# Side-chain changes in a minibinder against FixJ

An aspartate on a strand, a charged residue amid many nonpolar ones, is the landmark of this site on FixJ, a two-component system response regulator from Novosphingobium. Variants of a 92-residue helical minibinder were compared at the site, each against the template, meaning the best design up to that round. All complexes were computer models, so both the structures and the outcomes were predicted rather than measured.

Target sequence: MGEINVAQRTVHIVDSDALHRRDLAQLIRQQGLDCHPFAASADLADALGYLPAGCVLLAWRTPEPPAQATPIAGEEEGPGPMVRAVLSQRPEMAVIVMAVSPTIPQVVQALRAGAVDFLEMPVQADALRPVLEHGFSILPARVAQQQRVGQATALTTQLTPREQEVLRGVVAGLTNRAIAERLRIGVRTVEMHRGNIMQKLQMDNLAALIRFAVFTGVLDQGLDAA

Starting binder: SIDIDKLVAQIENIIKSLRDENGDDDYEWMKKQFPGGLKFLIKGFKKELKKRLEAIEGDPDLSDEEKEEKAEELLEFFKAAAEEIVEQIKNQ

Structure prediction before any mutation:
């Protein structure tokens, strides 16, 4: 459950360095914030479905290459993939990357991947405060958006299988007759299904229905099945 | 013969003067949207500029006039780099 509790602000930390993770958690708790520290990205990933919405501080630490390693051509190391891994599962989270002595391209990579900001490690309280305040300022809108997507998805599951097939046809731009032929039902039956769909999804017009379907991605699966 | 500290201090003025094509204040936008990223950008540019100015000042083959000219070219390079970085961030 990713609901925002107005009385509670939460920060999740991923950092393999135990001393920095502990010191950072203490700084955060001293500001009256809840804090969930993790030693590894895999531990965060396992918990991500249960965590409250909040800011996520990701420590990006590159291991030193082996002394005799041959460079792998064309591969650029950076924090983008770890940012995308969190946002792919919880797009409402405010992800902030932390790193030691990063290059400017690495910082740009993080921001382009969707991080809301970047901090140089070791993190100082005066640098942390404005970054967290900004991250918390954007969370309500992001959580509301995710709630709308969740509600849309739940409404879609209230549609019968036949209503889902009719909806797919409507969004694909098929006439009622074309839908009826595809589904081997009467045109009047298609009209009845369209009315039921509009009522169940609480939509007033076709444009709203199409925007709903695009926004939620509800049709990605069904169009490929024909 | 070049004043490295004075030139490095100009990085803040360069970044504070950034404007988009409409004349809107890119510095205030970054300060609001990316306070940590902005702080890092200023720090990183100062460090890199200082390093390169020290190399220019230490070059025995350059006259004082040549050192000043190269330092000015270097500041223009950093301004262009800052403009490009802001554009990349805004377009994502």
């Amino acid at each position: 459950m990713g609901e925002i509790n107005v009385a509670q602000r939460t920060v999740h930390i991923v950092d393999s360095d135990a001393l920095h993770r502990r010191d950072l958690a203490q700084l955060i708790r001293q500001q009256g914030l809840d804090c969930h520290p993790f030693a590894a990205s895999a531990d965060l990933a396992d918990a991500l479905g249960y965590l409250p919405a909040g800011c996520v501080l990701l420590a990006w630490r590159t291991p030193e290459p082996p002394a005799q390693a041959t460079p792998i051509a064309g591969e650029e190391e950076g924090p983008g993939p770890m940012v995308r891994a969190v946002l792919s599962q919880r797009p409402e989270m405010a992800v902030i990357v932390m790193a030691v002595s990063p290059t400017i391209p690495q910082v740009v990579q993080a921001l382009r991947a969707g991080a809301v900001d970047f901090l140089e490690m070791p993190v100082q309280a005066d640098a942390l405060r404005p970054v967290l305040e900004h991250g918390f300022s954007i969370l309500p809108a992001r959580v509301a958006q995710q709630q709308r997507v969740g509600q849309a998805t739940a409404l879609t599951t209230q549609l019968t299988p036949r209503e889902q097939e009719v909806l797919r046809g409507v969004v694909a731009g098929l006439t009622n007759r074309a839908i009826a032929e595809r589904l081997r039902i009467g045109v009047r039956t298609v009209e009845m299904h369209r009315g039921n769909i509009m009522q169940k999804l609480q939509m007033d017009n076709l444009a709203a229905l199409i925007r709903f379907a695009v926004f939620t991605g509800v049709l990605d699966q069904g169009l490929d099945a024909a | 013969s070049i004043d490295i500290d004075k030139l490095v201090a100009q990085i803040e003025n360069i970044i504070k003067s950034l404007r988009d094509e409409n004349g809107d204040d890119d510095y205030e936008w970054m300060k609001k949207q990316f306070p940590g990223g902005l702080k890092f950008l200023i720090k990183g540019f100062k460090k890199e500029l200082k390093k390169r100015l020290e190399a220019i000042e230490g070059d025995p083959d350059l006259s004082d006039e040549e050192k000043e000219e190269k330092a000015e070219e270097l500041l223009e390079f950093f301004k262009a780099a800052a403009e490009e970085i802001v554009e990349q961030i805004k377009n994502q």

## Round 1: F40K

With F40K, in the binder's third helix, the modelled interaction became much weaker. The phenylalanine had rested against the target's P102, I104 and V107, whereas the lysine variant could not be placed reliably. A charge was probably poorly suited to that nonpolar patch.

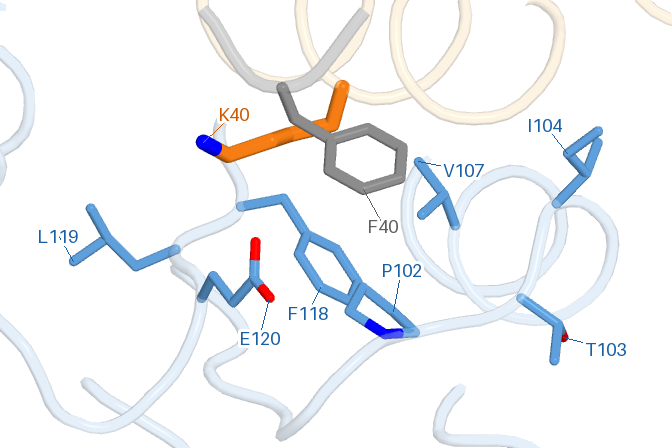
F40K near the target's P102, I104 and V107, with the old side chain gray, the new one orange and target residues blue. Only one of the repeated predictions is pictured each time, with dashes for its possible hydrogen bonds; only those that persist from model to model count as bonds in the text.

## Round 2: Q33N

Q33N, in the second helix, left the modelled interaction about the same. Both residues formed a backbone hydrogen bond to the target's H134, a link that need not depend on side-chain length. The template kept glutamine.

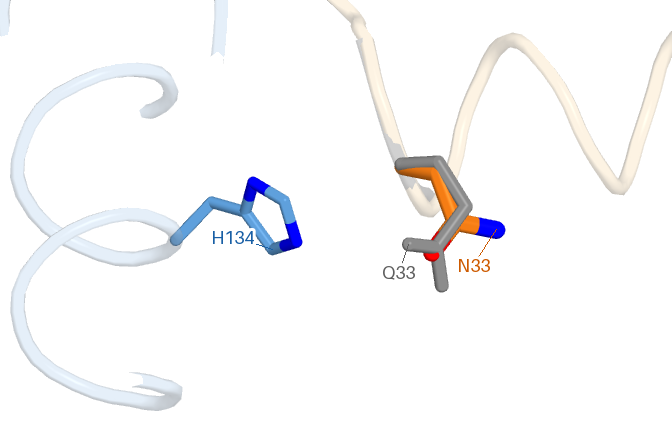
Q33N beside the target's H134.

## Round 3: I85V

Predicted strength held steady after I85V in the fourth helix. Isoleucine had only grazed the target's I104 and V108, and valine settled against V108. Binder L41 gained contact with target V107 while binder F40 lost target I104, perhaps an even trade. The change was not retained.

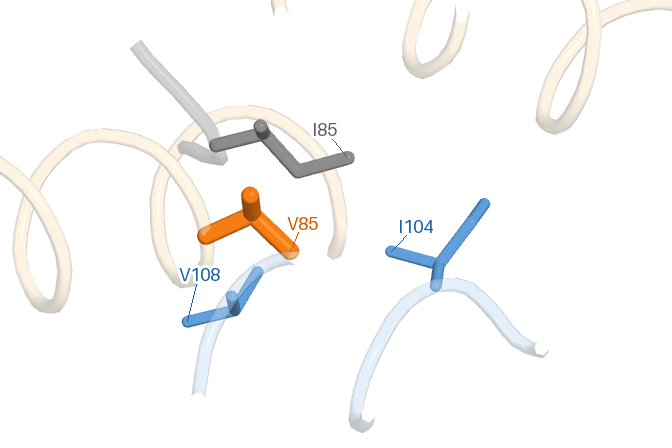
I85V with the target's I104 and V108.

## Round 4: K39E

Reversing a charge in the third helix with K39E made no appreciable difference to the modelled interaction. The lysine's salt bridge to target D126 disappeared, and glutamate found no lasting partner. The bridge apparently contributed little, as is common where water competes for charged groups. The starting design remained the template.

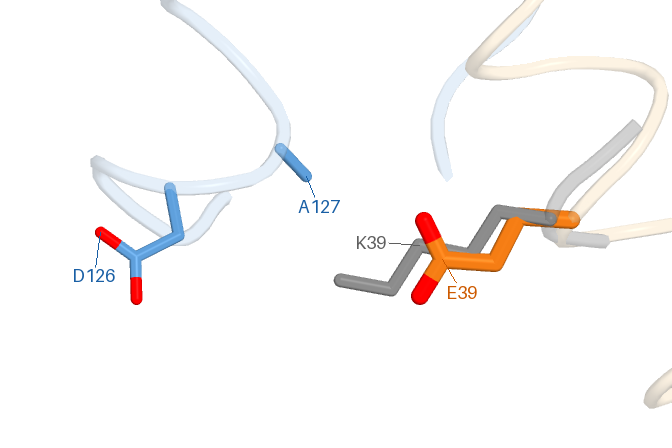
K39E near the target's D126 and A127.

## Round 5: G36H

The modelled interaction grew stronger with G36H, early in the third helix. Glycine had offered only a backbone hydrogen bond to the target's landmark aspartate, D117. Histidine preserved it and also lay against target L119, P130 and V131, and covering this nonpolar surface plausibly explained the gain.

Elsewhere, binder E48 and F78 reached target I72 and binder I89 met target V108, although binder P35 left target P130. H36 entered the template.

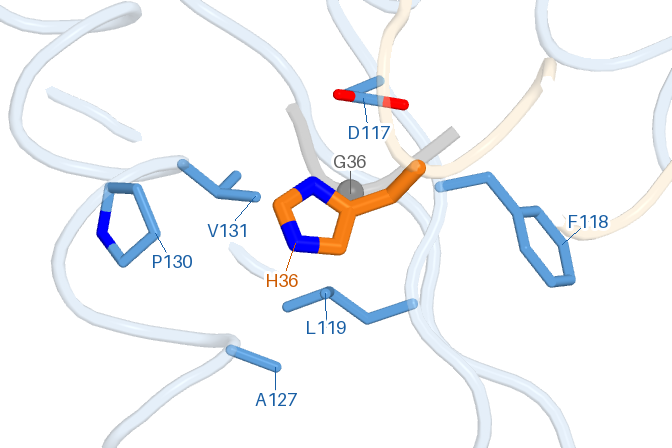
G36H among the target's D117, L119, P130 and V131.

## Round 6: H36R

H36R weakened the modelled interaction, so histidine stayed. Arginine kept the backbone bond to target D117 and touched D117, A127 and V131, but gave up L119 and P130. A new contact between binder F40 and target F118 did not compensate. A long, flexible, charged chain probably fitted this surface less well than a compact ring.

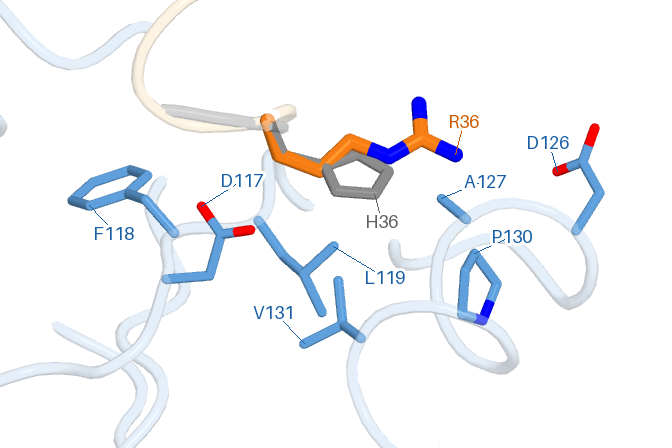
H36R with the target's D117, L119, A127, P130 and V131.

## Round 7: G44L

G44L, further along the third helix, made the modelled interaction stronger and was carried forward. Where glycine had scarcely reached target I104, leucine pressed against both I104 and V107. Added nonpolar contact and leucine's greater preference for a helix could both have helped.

The surrounding contacts shifted too. Among other adjustments, binder R52 gained a hydrogen bond to the backbone of target T70, while binder H36 lost its backbone bond to target D117.

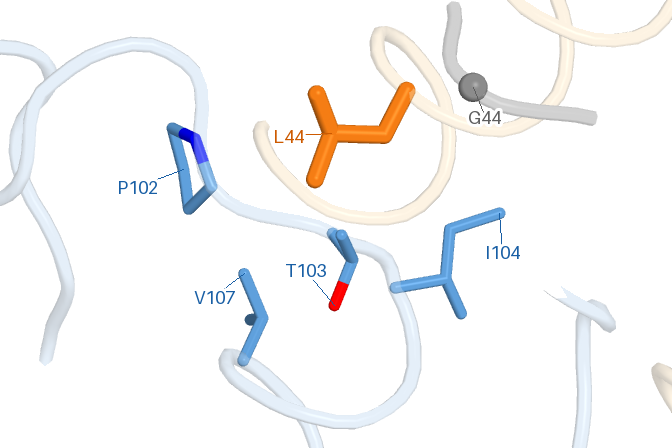
G44L beside the target's I104 and V107.

## Round 8: I89Q

A much weaker modelled interaction followed I89Q in the fourth helix. Isoleucine had nestled against the target's V108 and R112, but glutamine only brushed L111 and R112. Neighbouring binder Q88 also lost its backbone hydrogen bond to target R112. A polar amide seemed unable to replace the hydrocarbon that seated this end of the helix, and I89 was kept.

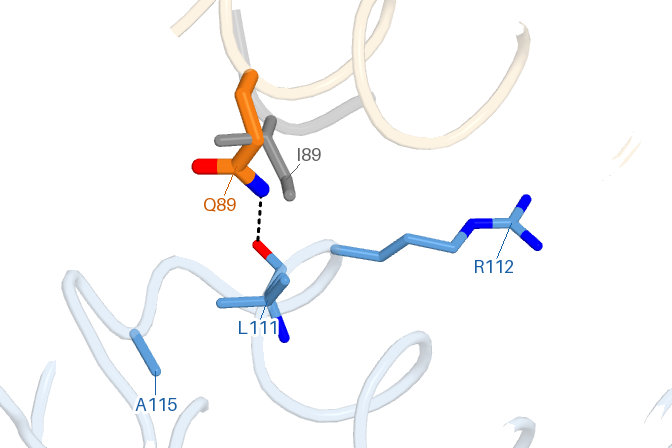
I89Q near the target's L111, R112 and A115, with the old binder superimposed on the new pose.

## Round 9: H36Y

After H36Y, the modelled interaction was essentially unchanged. Histidine in this template had hydrogen-bonded to target D117 and touched D117, P130, V131 and H134. Tyrosine bonded to D117 through the backbone and kept those contacts except H134. Set beside glycine and arginine, this suggested that a flat ring of either kind suited the position. Histidine remained.

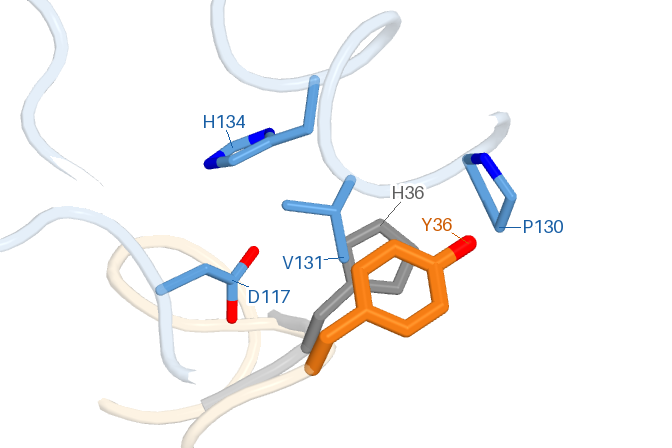
H36Y among the target's D117, P130, V131 and H134.

## Round 10: L44V

L44V sharply weakened the modelled interaction and was set aside. Valine still touched target I104 but exchanged V107 for the more polar T103. Its shorter reach may have mattered, as may its branching next to the backbone, which helices accommodate poorly.

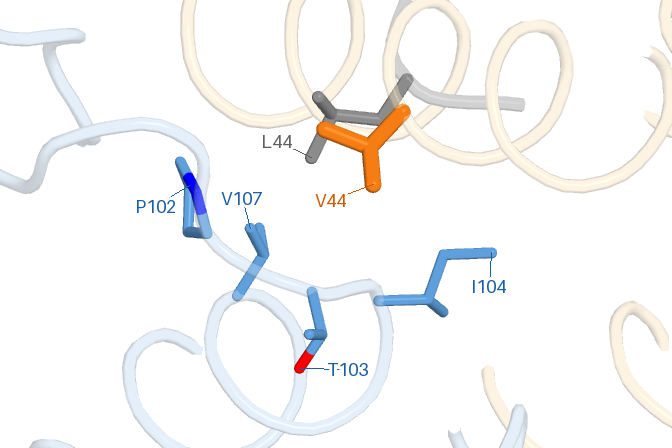
L44V with the target's T103, I104 and V107.

## Round 11: F40V

The modelled interaction became much stronger with F40V, which joined H36 and L44 in the template. Phenylalanine had contacted the target's P102, V107, F118 and E120, whereas valine touched only E120. However, backbone hydrogen bonds returned from binder Q33 to target H134 and from binder H36 to target D117, and binder F34 regained target V116. Binder H36 and L44 each lost some packing.

The bulky ring may have kept the neighbouring backbone from settling onto the target. A side chain's own contacts were thus a poor guide to its value.

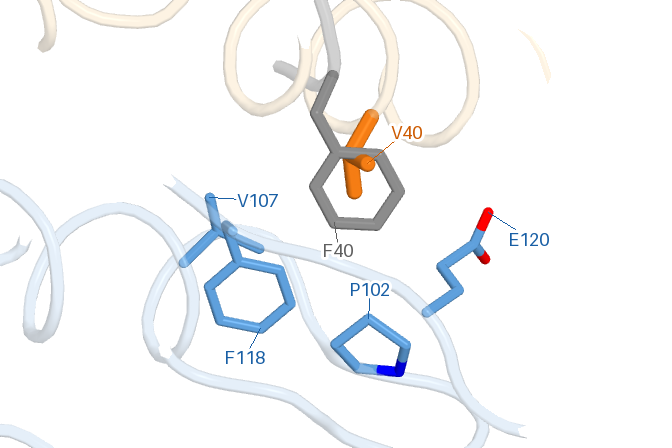
F40V near the target's P102, V107, F118 and E120.

## Round 12: L44A

L44A produced a modelled interaction comparable to the template's, and leucine stayed. Alanine kept target I104 but lost P102. Meanwhile, binder V40 reached target F118, and binder K47 hydrogen-bonded to the backbones of target S101 and P102, possibly compensating. Since alanine and leucine both favour helices, backbone preference may have mattered more than size, although glycine and valine had been assessed before F40V.

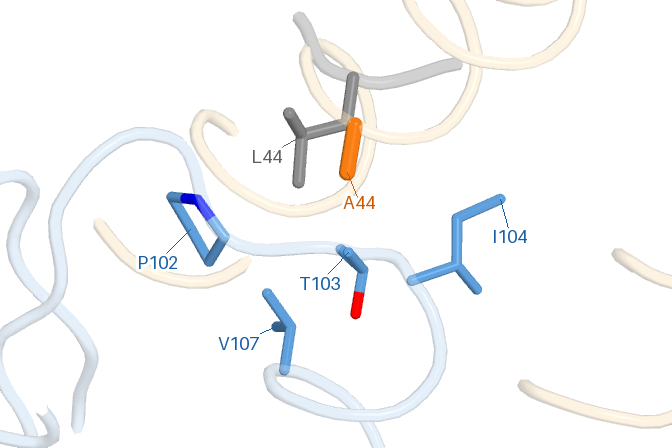
L44A beside the target's P102 and I104.

## Round 13: L44P

With L44P, the modelled interaction was far weaker, and the template stood. Proline retained target I104 but not P102, and binder V40 and K43 both lost their packing against target E120, despite gains elsewhere. Proline lacks the amide hydrogen needed within a helix, so it probably distorted this segment.

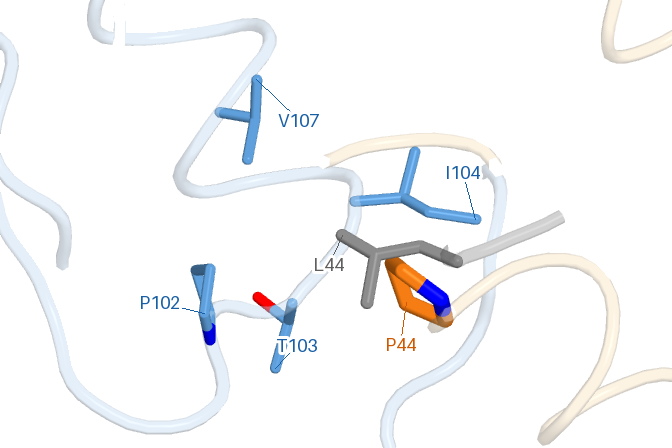
L44P with the target's P102, T103, I104 and V107.

## Round 14: V40I

V40I neither strengthened nor weakened the modelled interaction appreciably. Isoleucine extended beyond target E120 to F118 and L119, but binder P35, K43 and L44 lost packing against target H134, E120 and P102, respectively. These effects seemed to cancel, and valine was retained.

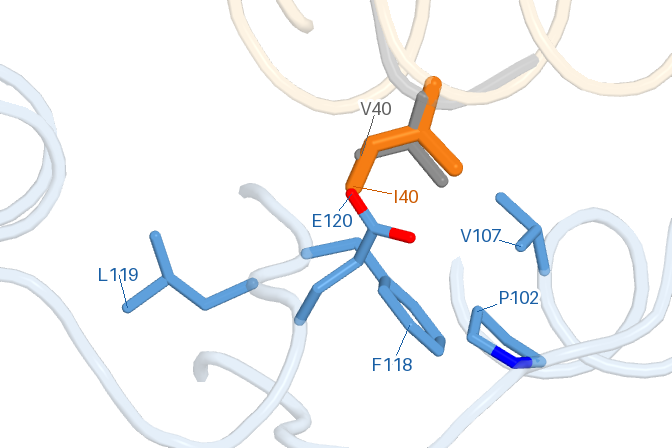
V40I near the target's F118, L119 and E120.

## Round 15: Q92S

At the binder's C-terminus, Q92S left predicted strength much as it was. Serine kept glutamine's contact with target R112 and added a hydrogen bond to it. Such a bond may be worth little at a mobile chain end, and the change was not adopted.

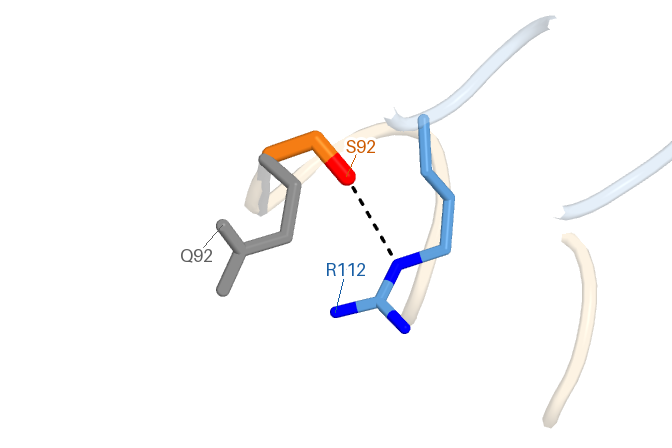
Q92S beside the target's R112.

## The final design and what the target favoured

The best design combined G36H, G44L and F40V, and its modelled interaction was much stronger than that of the start.

Final binder: SIDIDKLVAQIENIIKSLRDENGDDDYEWMKKQFPHGLKVLIKLFKKELKKRLEAIEGDPDLSDEEKEEKAEELLEFFKAAAEEIVEQIKNQ

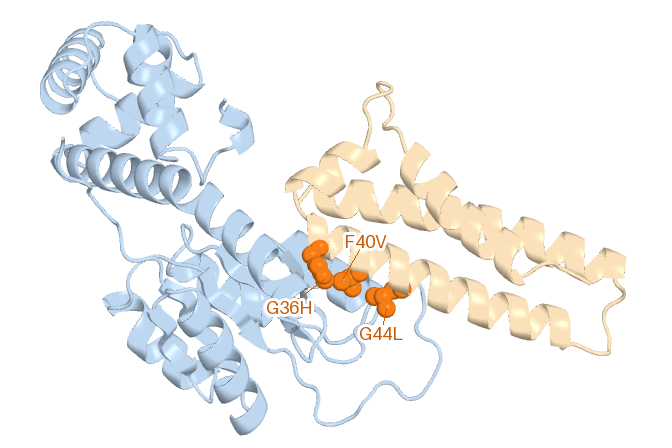
The whole final complex, with the target pale blue, the binder pale orange and side chains that differ from the start as orange spheres.

The binder's third and fourth helices carried most of the interface. In the third, the predictions favoured a ring at position 36, histidine or tyrosine, lying by target V131 while the backbone bonded to target D117. They favoured valine or isoleucine at 40, beside target E120, and a helix-forming leucine or alanine at 44, against target I104. In the fourth, they favoured nonpolar isoleucine at 89, against the target's V108, L111 and R112. Binder F45, F77, F78 and A81 also gathered around target I72, but were never varied.

Binder positions 33, 39, 85 and 92 tolerated the changes tried. The residues to avoid, according to the predictions, were glycine or arginine at 36, lysine or bulky phenylalanine at 40, glycine, valine or proline at 44, and glutamine at 89.